Interviewer: What is the target?

Designer: A putative tail fiber protein from an unclassified Caudoviricetes phage, possibly just one domain of it.

Interviewer: The binder is a nanobody, and both chains are numbered sequentially.

Target: MSVLLKNNARTTLATAISSVDTLIRVRVGHGDMFPTPTKPEEWFPVTIEDESGNIEVCRASLRNGDAISVQRGAEGSQARAFIAGAAVELRLTAGALADLKGMGGAGKLLLNITDAKLEGQ

Starting design: QVQLQESGGGLVQPGGSLRLSCTASESISSLSVVGWYRQISGKERELVARILIKYSRIDYSDSVKGRFTITRDNTKNTVYLQMNSLKRGDTAVYYCNAVKLGEYSASNIWGQGTQVTVSS

Predicted structure:
Amino acid sequence: MSVLLKNNARTTLATAISSVDTLIRVRVGHGDMFPTPTKPEEWFPVTIEDESGNIEVCRASLRNGDAISVQRGAEGSQARAFIAGAAVELRLTAGALADLKGMGGAGKLLLNITDAKLEGQ
Amino acid sequence: QVQLQESGGGLVQPGGSLRLSCTASESISSLSVVGWYRQISGKERELVARILIKYSRIDYSDSVKGRFTITRDNTKNTVYLQMNSLKRGDTAVYYCNAVKLGEYSASNIWGQGTQVTVSS
């Protein structure tokens, strides 16, 4: 997997979602604040938070304009309903950090061949 | 709107196999995501397997990796879920799901569901 990050990706839900909806719509014109996956391994984290402090972490795999296809309830969070206006943000999550460590560990792997048994891991 | 029709559910013993089918009313190639979810009684619907069509990337839930295989047949507009080594915990209603993303429009489509029961 290859995580994509982008500064200042913050908006709100344009439409309500149920706990099983795999499609998030953000405010018109705000989709461009978020990355566009172009390769099958690419993804970005999406956090949804409402005024009551309920938080869900999602994984986005596709975006076209303001529409984002996600996997719900990621990283130990629970899928739930959110009303329109709930915050939708790209936050650096534990899963995103774990994915970056896999990508950013090349310096240690280049200097330490004892990890060669791990296939590009 | 795209319509999805599931089939292939039924009763099977633990360790057995079933193959589910989901036929779409339009070309699979025009969709963004097609896959399978399941709802175990008393629980929320959960991902089983999905295909990101543009990339031919397949995502499996951890609970089914190595046992279930999702495939597609574009000539029949059909996606299959081959379920092997079935366990009692796989008993659920299985739903086909499709996502179609446009620049300014999007839809999230569900089939009616097909029951899979694993019991001896």
């Amino acid at each position: 997997m290859s995580v994509l990050l982008k500064n200042n990706a913050r908006t709100t839900l344009a439409t309500a979602i149920s706990s099983v909806d795999t499609l998030i719509r953000v405010r018109v014109g705000h989709g461009d604040m978020f990355p566009t996956p172009t390769k099958p391994e690419e993804w970005f984290p999406v956090t949804i938070e409402d005024e009551s402090g309920n938080i869900e972490v999602c994984r986005a795999s596709l975006r076209n304009g303001d529409a984002i296809s996600v996997q719900r309830g990621a990283e130990g969070s629970q899928a739930r309903a959110f009303i329109a206006g709930a915050a939708v943000e790209l936050r650096l999550t534990a899963g995103a950090l774990a994915d970056l460590k896999g990508m950013g560990g090349a310096g240690k792997l280049l200097l330490n061949i004892t990890d060669a048994k791990l296939e590009g891991q | 709107q795209v319509q999805l029709q599931e089939s292939g559910g039924g009763l099977v013993q633990p360790g057995g196999s079933l193959r589910l089918s989901c036929t779409a009313s339009e070309s699979i190639s025009s969709l963004s995501v097609v896959g399978w979810y399941r709802q175990i009684s008393g629980k929320e619907r959960e991902l089983v397997a999905r295909i990101l069509i543009k990339y031919s990337r397949i995502d499996y839930s951890d609970s089914v990796k190595g046992r279930f295989t999702i495939t597609r047949d574009n000539t029949k507009n059909t996606v299959y879920l081959q379920m092997n080594s079935l366990k009692r915990g796989d008993t659920a209603v299985y739903y086909c799901n499709a996502v179609k993303l446009g620049e300014y429009s999007a839809s999230n489509i569900w089939g009616q569901g097909t029951q899979v029961t694993v019991s001896s």

Where is the site?

Designer: It spans target strands carrying Leu23, Arg25 and Ser61 to Gln71, and loops including Val20, Thr22 and Pro37 to Pro40. All structures and binding effects here are computed predictions and may be mistaken.

Interviewer: The first trial swaps the binder's Asn108 to Ser, in CDR3.

Designer: It comes out ahead in the prediction and is kept. Serine retains the hydrogen bond to target Thr22 and contact with Leu23, giving up a bond to Asp21. A smaller polar group may fit more easily.

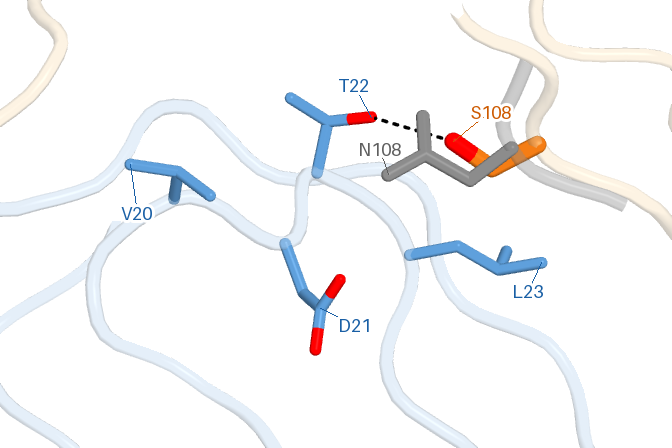
Asn108 to Ser near target Asp21, Thr22 and Leu23, with the old side chain gray, the new orange and the target blue. In every panel, a dashed line is a polar contact in that particular model; a bond that most other predictions lack is treated as absent in the text.

Interviewer: And Ser108 to Tyr?

Designer: That falls far behind the best design so far. No reliable binding position emerges, perhaps because the ring cannot fit where serine meets target Thr22 and Leu23.

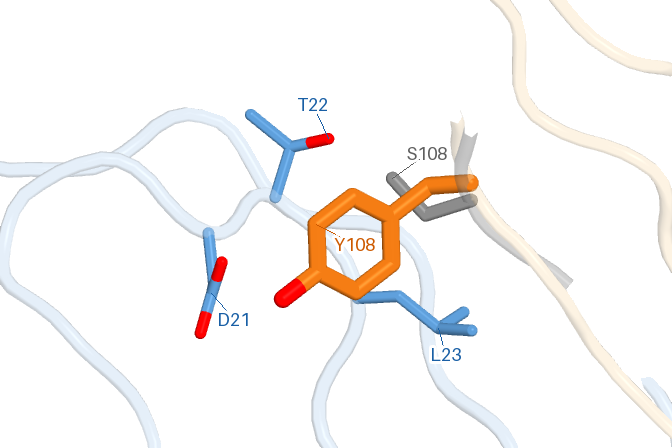
Ser108 to Tyr near target Asp21, Thr22 and Leu23.

Interviewer: Next door, Ser107 to Ala?

Designer: The prediction is about level, so serine stays. Either residue only grazes target Leu23 and Arg25, suggesting the hydroxyl contributes little.

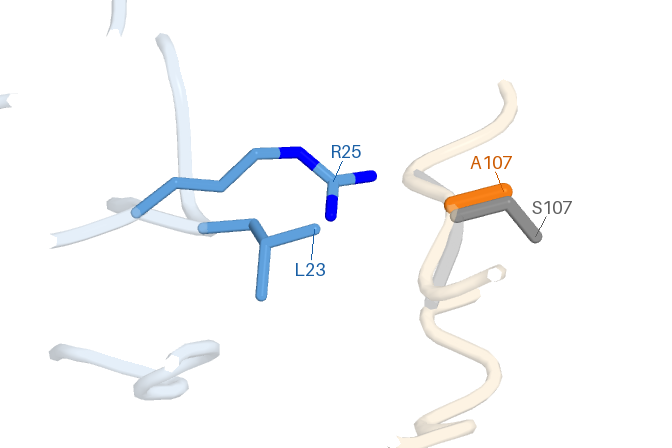
Ser107 to Ala beside target Leu23 and Arg25.

Interviewer: What about Lys54 to Pro in CDR2, with Ser105 to Asp in CDR3?

Designer: The pair comes out ahead, and both carry forward. Proline rests against target Leu62, whereas lysine had no lasting contact. Neither residue at 105 engages the target steadily, and binder Arg50 loses its bond to Ser61. Proline may add nonpolar contact and stiffen the loop, but neither swap can be credited separately.

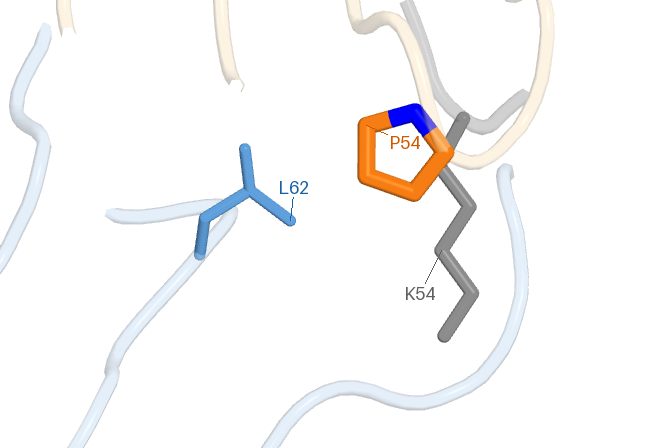
Lys54 to Pro beside target Leu62.

Interviewer: Asn97 to Gly, at the base of CDR3?

Designer: The prediction puts it far behind. Asparagine lies against target Thr22 and hydrogen bonds to it. Glycine removes that side chain and may loosen the loop, and the binder's placement becomes uncertain.

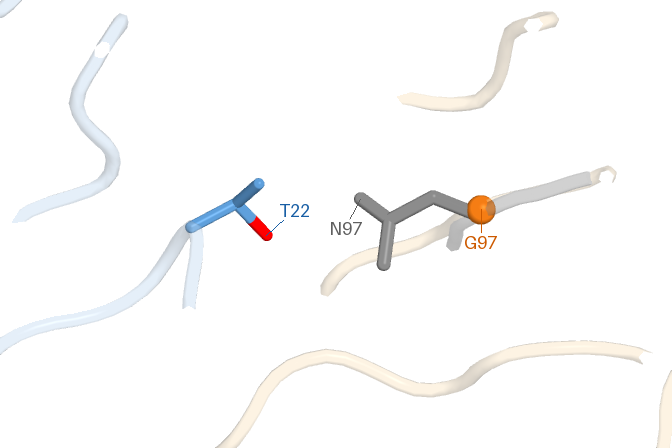
Asn97 to Gly near target Thr22, laid onto the earlier design's pose.

Interviewer: Further along CDR3, Leu101 to Gln?

Designer: Also far behind, with no dependable modelled arrangement. Leucine nestles against target Leu62, Arg63, Asn64 and Ala67, while its backbone bonds to Asn64. A polar amide probably suits that partly greasy patch poorly.

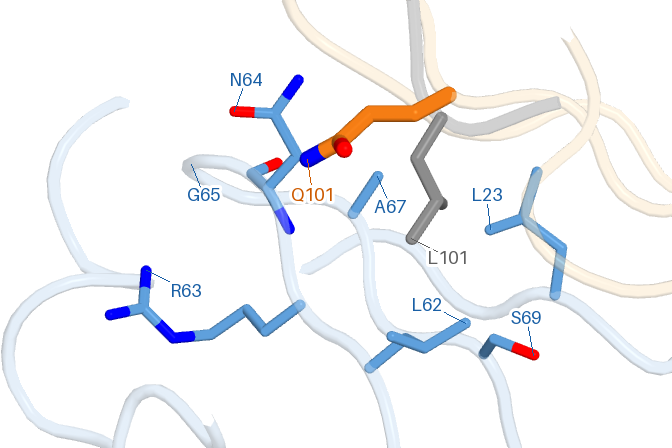
Leu101 to Gln near target Leu62, Arg63, Asn64 and Ala67, laid onto the earlier design's pose.

Interviewer: Val99 to Ala with Ser108 to Arg, both in CDR3?

Designer: Together they land far behind in the prediction. Valine skimmed target Thr22, Leu23 and Ser69, and serine bonded to Thr22; now no convincing complex forms. Arginine may crowd the site, though shrinking valine could matter too.

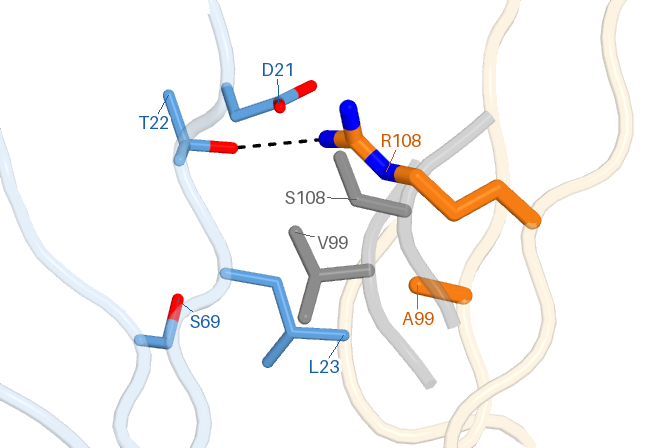
Val99 to Ala and Ser108 to Arg near target Thr22, Leu23 and Ser69.

Interviewer: In CDR2, Tyr55 to Trp?

Designer: This comes out ahead and becomes the best design so far. Tyrosine bonded to the target's Pro37 backbone and lay against Thr38, Lys39, Pro40 and Leu62. Tryptophan trades the bond for close contact with Pro37 and keeps the rest, so its broader ring probably covers the loop better. Binder Arg50 replaces Arg57 in bonding to target Ser61, which binder Leu52 now touches.

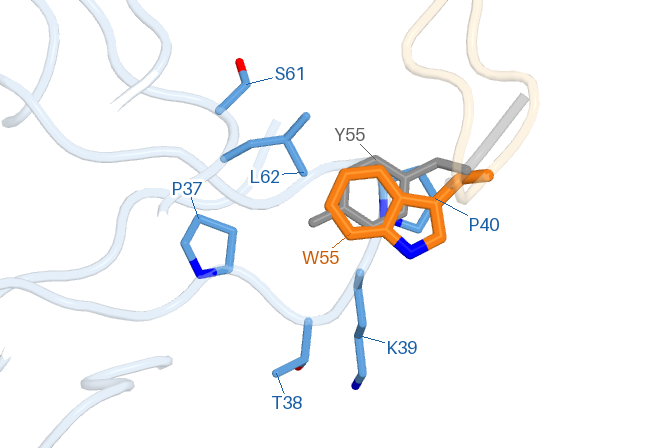
Tyr55 to Trp beside target Pro37 to Pro40 and Leu62.

Interviewer: Then Trp55 to Thr?

Designer: It drops far behind in the prediction. Threonine reaches target Lys39 and Pro40 but loses Pro37, Thr38 and Leu62. Binder Leu52 picks up Leu62, apparently without making up for the missing ring.

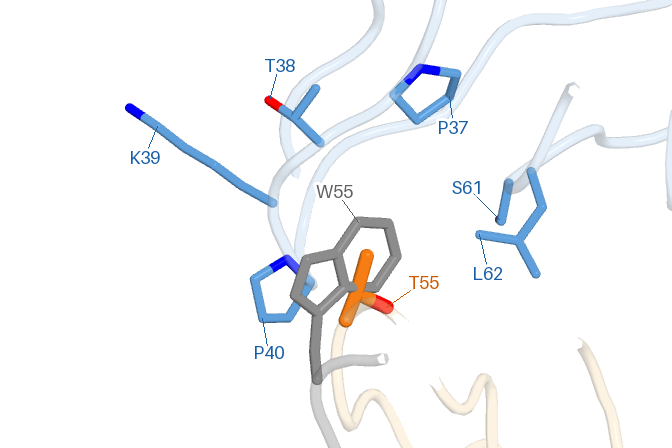
Trp55 to Thr beside target Pro37 to Pro40 and Leu62.

Interviewer: And Trp55 to Thr combined with Ser107 to Ala?

Designer: Again far behind. Threonine covers the same reduced patch, alanine only brushes target Leu23, and binder Asn97 and Trp110 lose their snug fit against Thr22. Given the earlier single swaps, threonine is the likely cause.

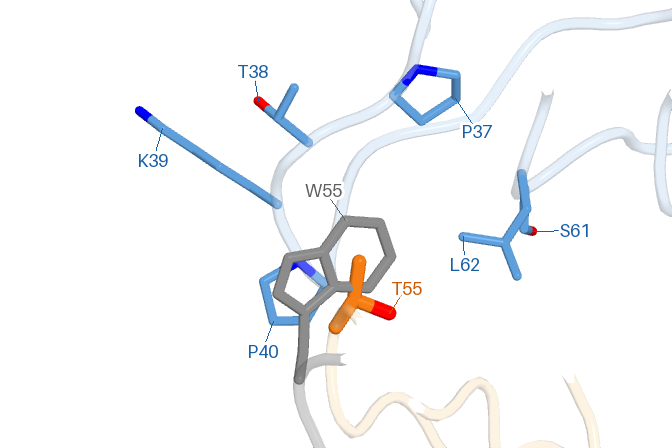
Trp55 to Thr near target Pro37 to Pro40 and Leu62.

Interviewer: What about Ser107 to Ala alone, now that Trp55 is present?

Designer: It roughly ties with the best design so far and is not kept. The light contact with target Leu23 and Arg25 is unchanged.

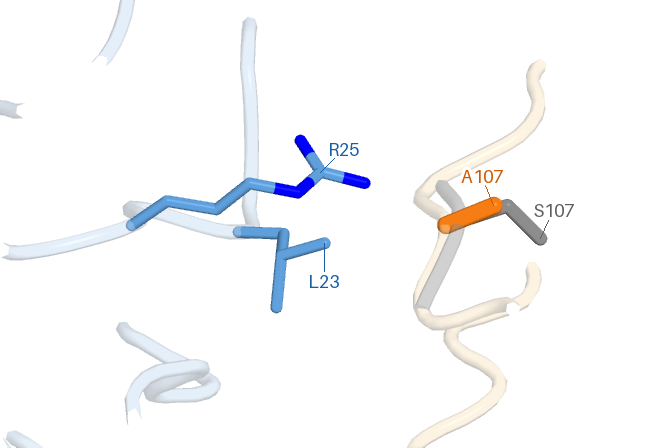
Ser107 to Ala near target Leu23 and Arg25.

Interviewer: Leu52 to Ile with Trp55 to Thr, both in CDR2?

Designer: The prediction leaves this pair far behind. Position 52 shifts from target Ser61 to Leu62, while position 55 loses Pro37 and Leu62. Binder Arg50 gains a bond to Ser69, but Asn97 and Ser108 lose theirs to Thr22, suggesting the whole binder sits differently.

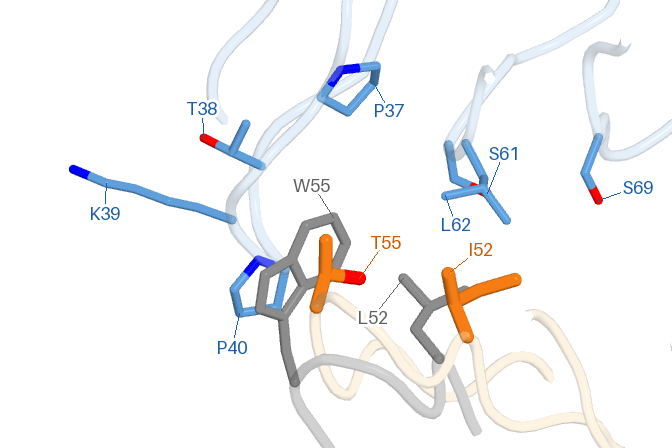
Leu52 to Ile and Trp55 to Thr near target Pro40, Ser61 and Leu62.

Interviewer: And Leu52 to Ile by itself?

Designer: Far behind, even with tryptophan retained. The contact again moves from target Ser61 to Leu62, and binder Asn97 fits less closely against Thr22. Isoleucine branches nearer the backbone, so shape may matter here beyond greasiness.

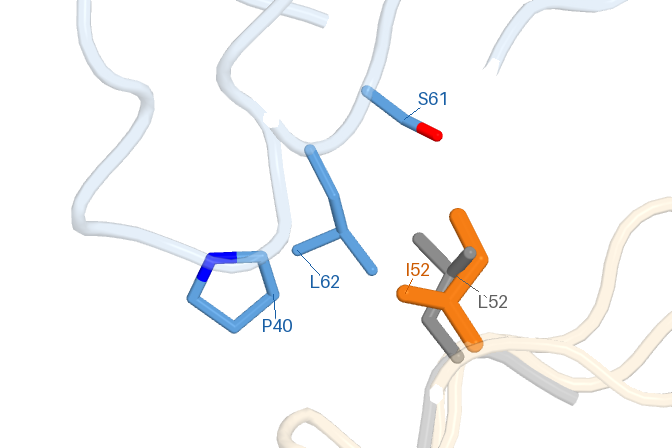
Leu52 to Ile near target Pro40, Ser61 and Leu62.

Interviewer: Back in CDR3, Val99 to Gln?

Designer: That comes out far behind in the prediction. Where valine made glancing contact, glutamine hydrogen bonds to target Thr22 and Ser69. But binder Asn97 and Ser108 lose their bonds to Thr22, so it seems to displace better partners.

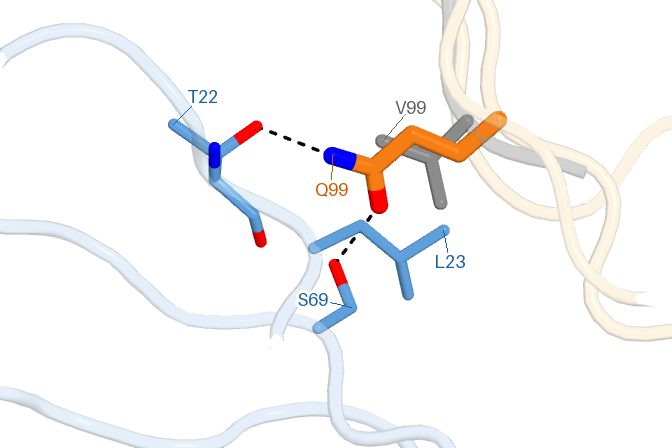
Val99 to Gln near target Thr22, Leu23 and Ser69.

Interviewer: In CDR1, Val33 to Thr?

Designer: It ends up far behind. Both residues merely skim target Leu62 and Ser69, which explains little. Binder Leu52 and Asn97 ease away from Ser61 and Thr22 respectively, so valine may support its neighbors.

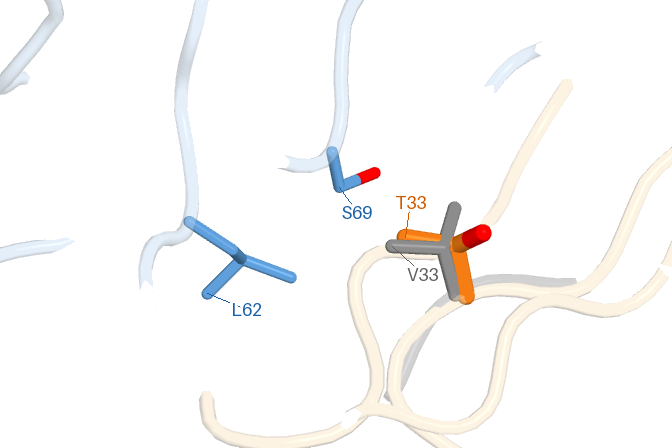
Val33 to Thr near target Leu62 and Ser69.

Interviewer: Glu103 to Pro, in CDR3, with Ser107 to Ala?

Designer: The prediction hardly moves, and neither is kept. Position 103 still grazes target Asn64, and 107 still grazes Leu23 and Arg25. Both appear peripheral.

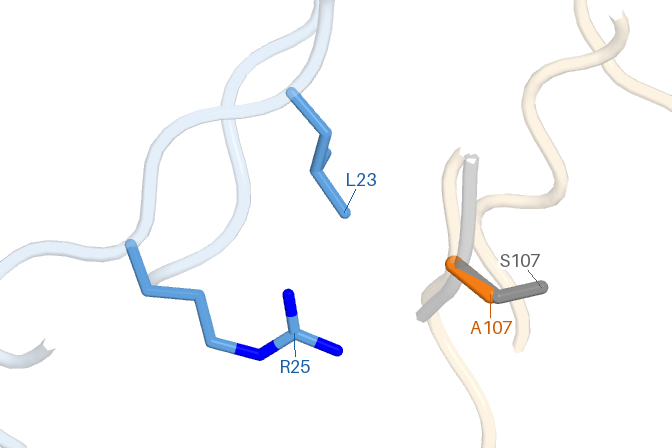
Ser107 to Ala next to target Leu23 and Arg25.

Interviewer: How about Trp55 to Arg?

Designer: It comes out far behind. Arginine keeps most of tryptophan's contacts and hydrogen bonds to the target backbone at Pro37, Lys39 and Ser61, though binder Asn97 sits less snugly on Thr22. Those bonds may not repay burying a flexible, charged chain in place of a flat ring.

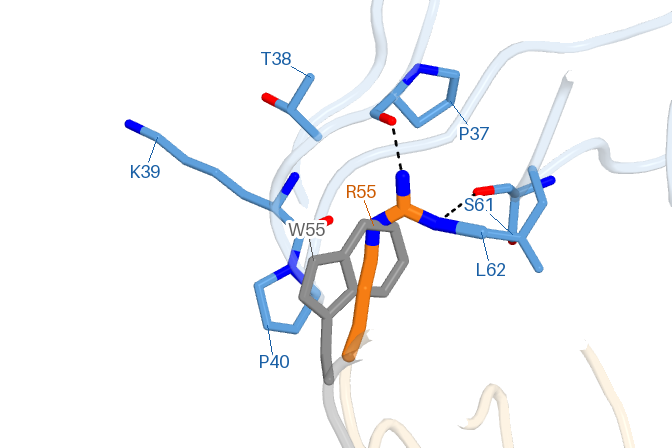
Trp55 to Arg among target Pro37 to Pro40, Ser61 and Leu62.

Interviewer: Ser56 to Gly in CDR2, with Val99 to Gln?

Designer: Behind in the prediction, though less severely than glutamine alone. Glutamine again bonds to target Thr22 and Ser69 while binder Asn97 and Ser108 lose Thr22. Position 56 has no steady contact either way, so why glycine might soften the loss is unclear.

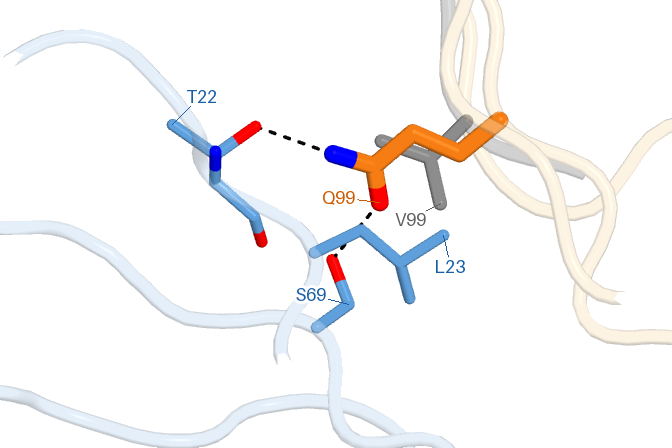
Val99 to Gln beside target Thr22, Leu23 and Ser69.

Interviewer: Which design is best overall?

Designer: The one carrying Asn108 to Ser, Lys54 to Pro, Ser105 to Asp and Tyr55 to Trp. It comes out far ahead of the start, with a confidently predicted interface.

Final design: QVQLQESGGGLVQPGGSLRLSCTASESISSLSVVGWYRQISGKERELVARILIPWSRIDYSDSVKGRFTITRDNTKNTVYLQMNSLKRGDTAVYYCNAVKLGEYDASSIWGQGTQVTVSS

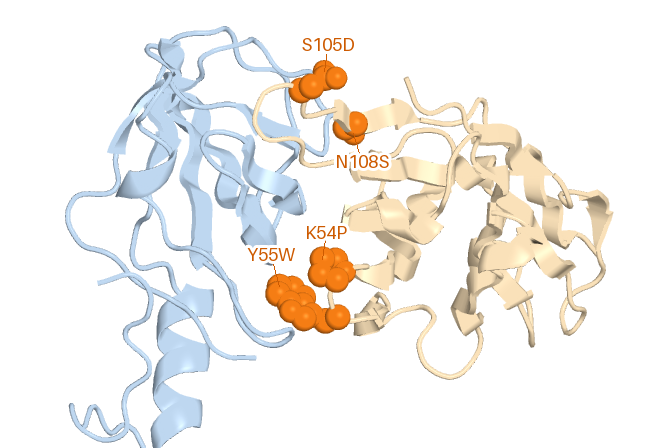
The final complex, target pale blue and binder pale orange, with side chains that differ from the start as orange spheres.

Interviewer: So what does this target want from a binder?

Designer: The predictions favor a broad aromatic at binder position 55, preferably tryptophan, across target Pro37 to Pro40 and Leu62. They favor leucine at 52 against Ser61 and at 101 against Leu62, Arg63 and Ala67. Pro54 adds contact with Leu62, though its benefit is seen only alongside Asp105.

Around target Thr22, they favor compact hydrogen bonders, Asn97 and Ser108, with valine kept at 99 and 33. Binder Arg50, Arg57 and the framework's Tyr37, Arg45 and Trp110 also form the modelled interface but go untested, while 103 and 107 tolerate the swaps tried.

The predictions disfavor bulk at 108, glycine at 97, isoleucine at 52, threonine or arginine at 55, and polar replacements at 33, 99 or 101, even where a swap brings new hydrogen bonds.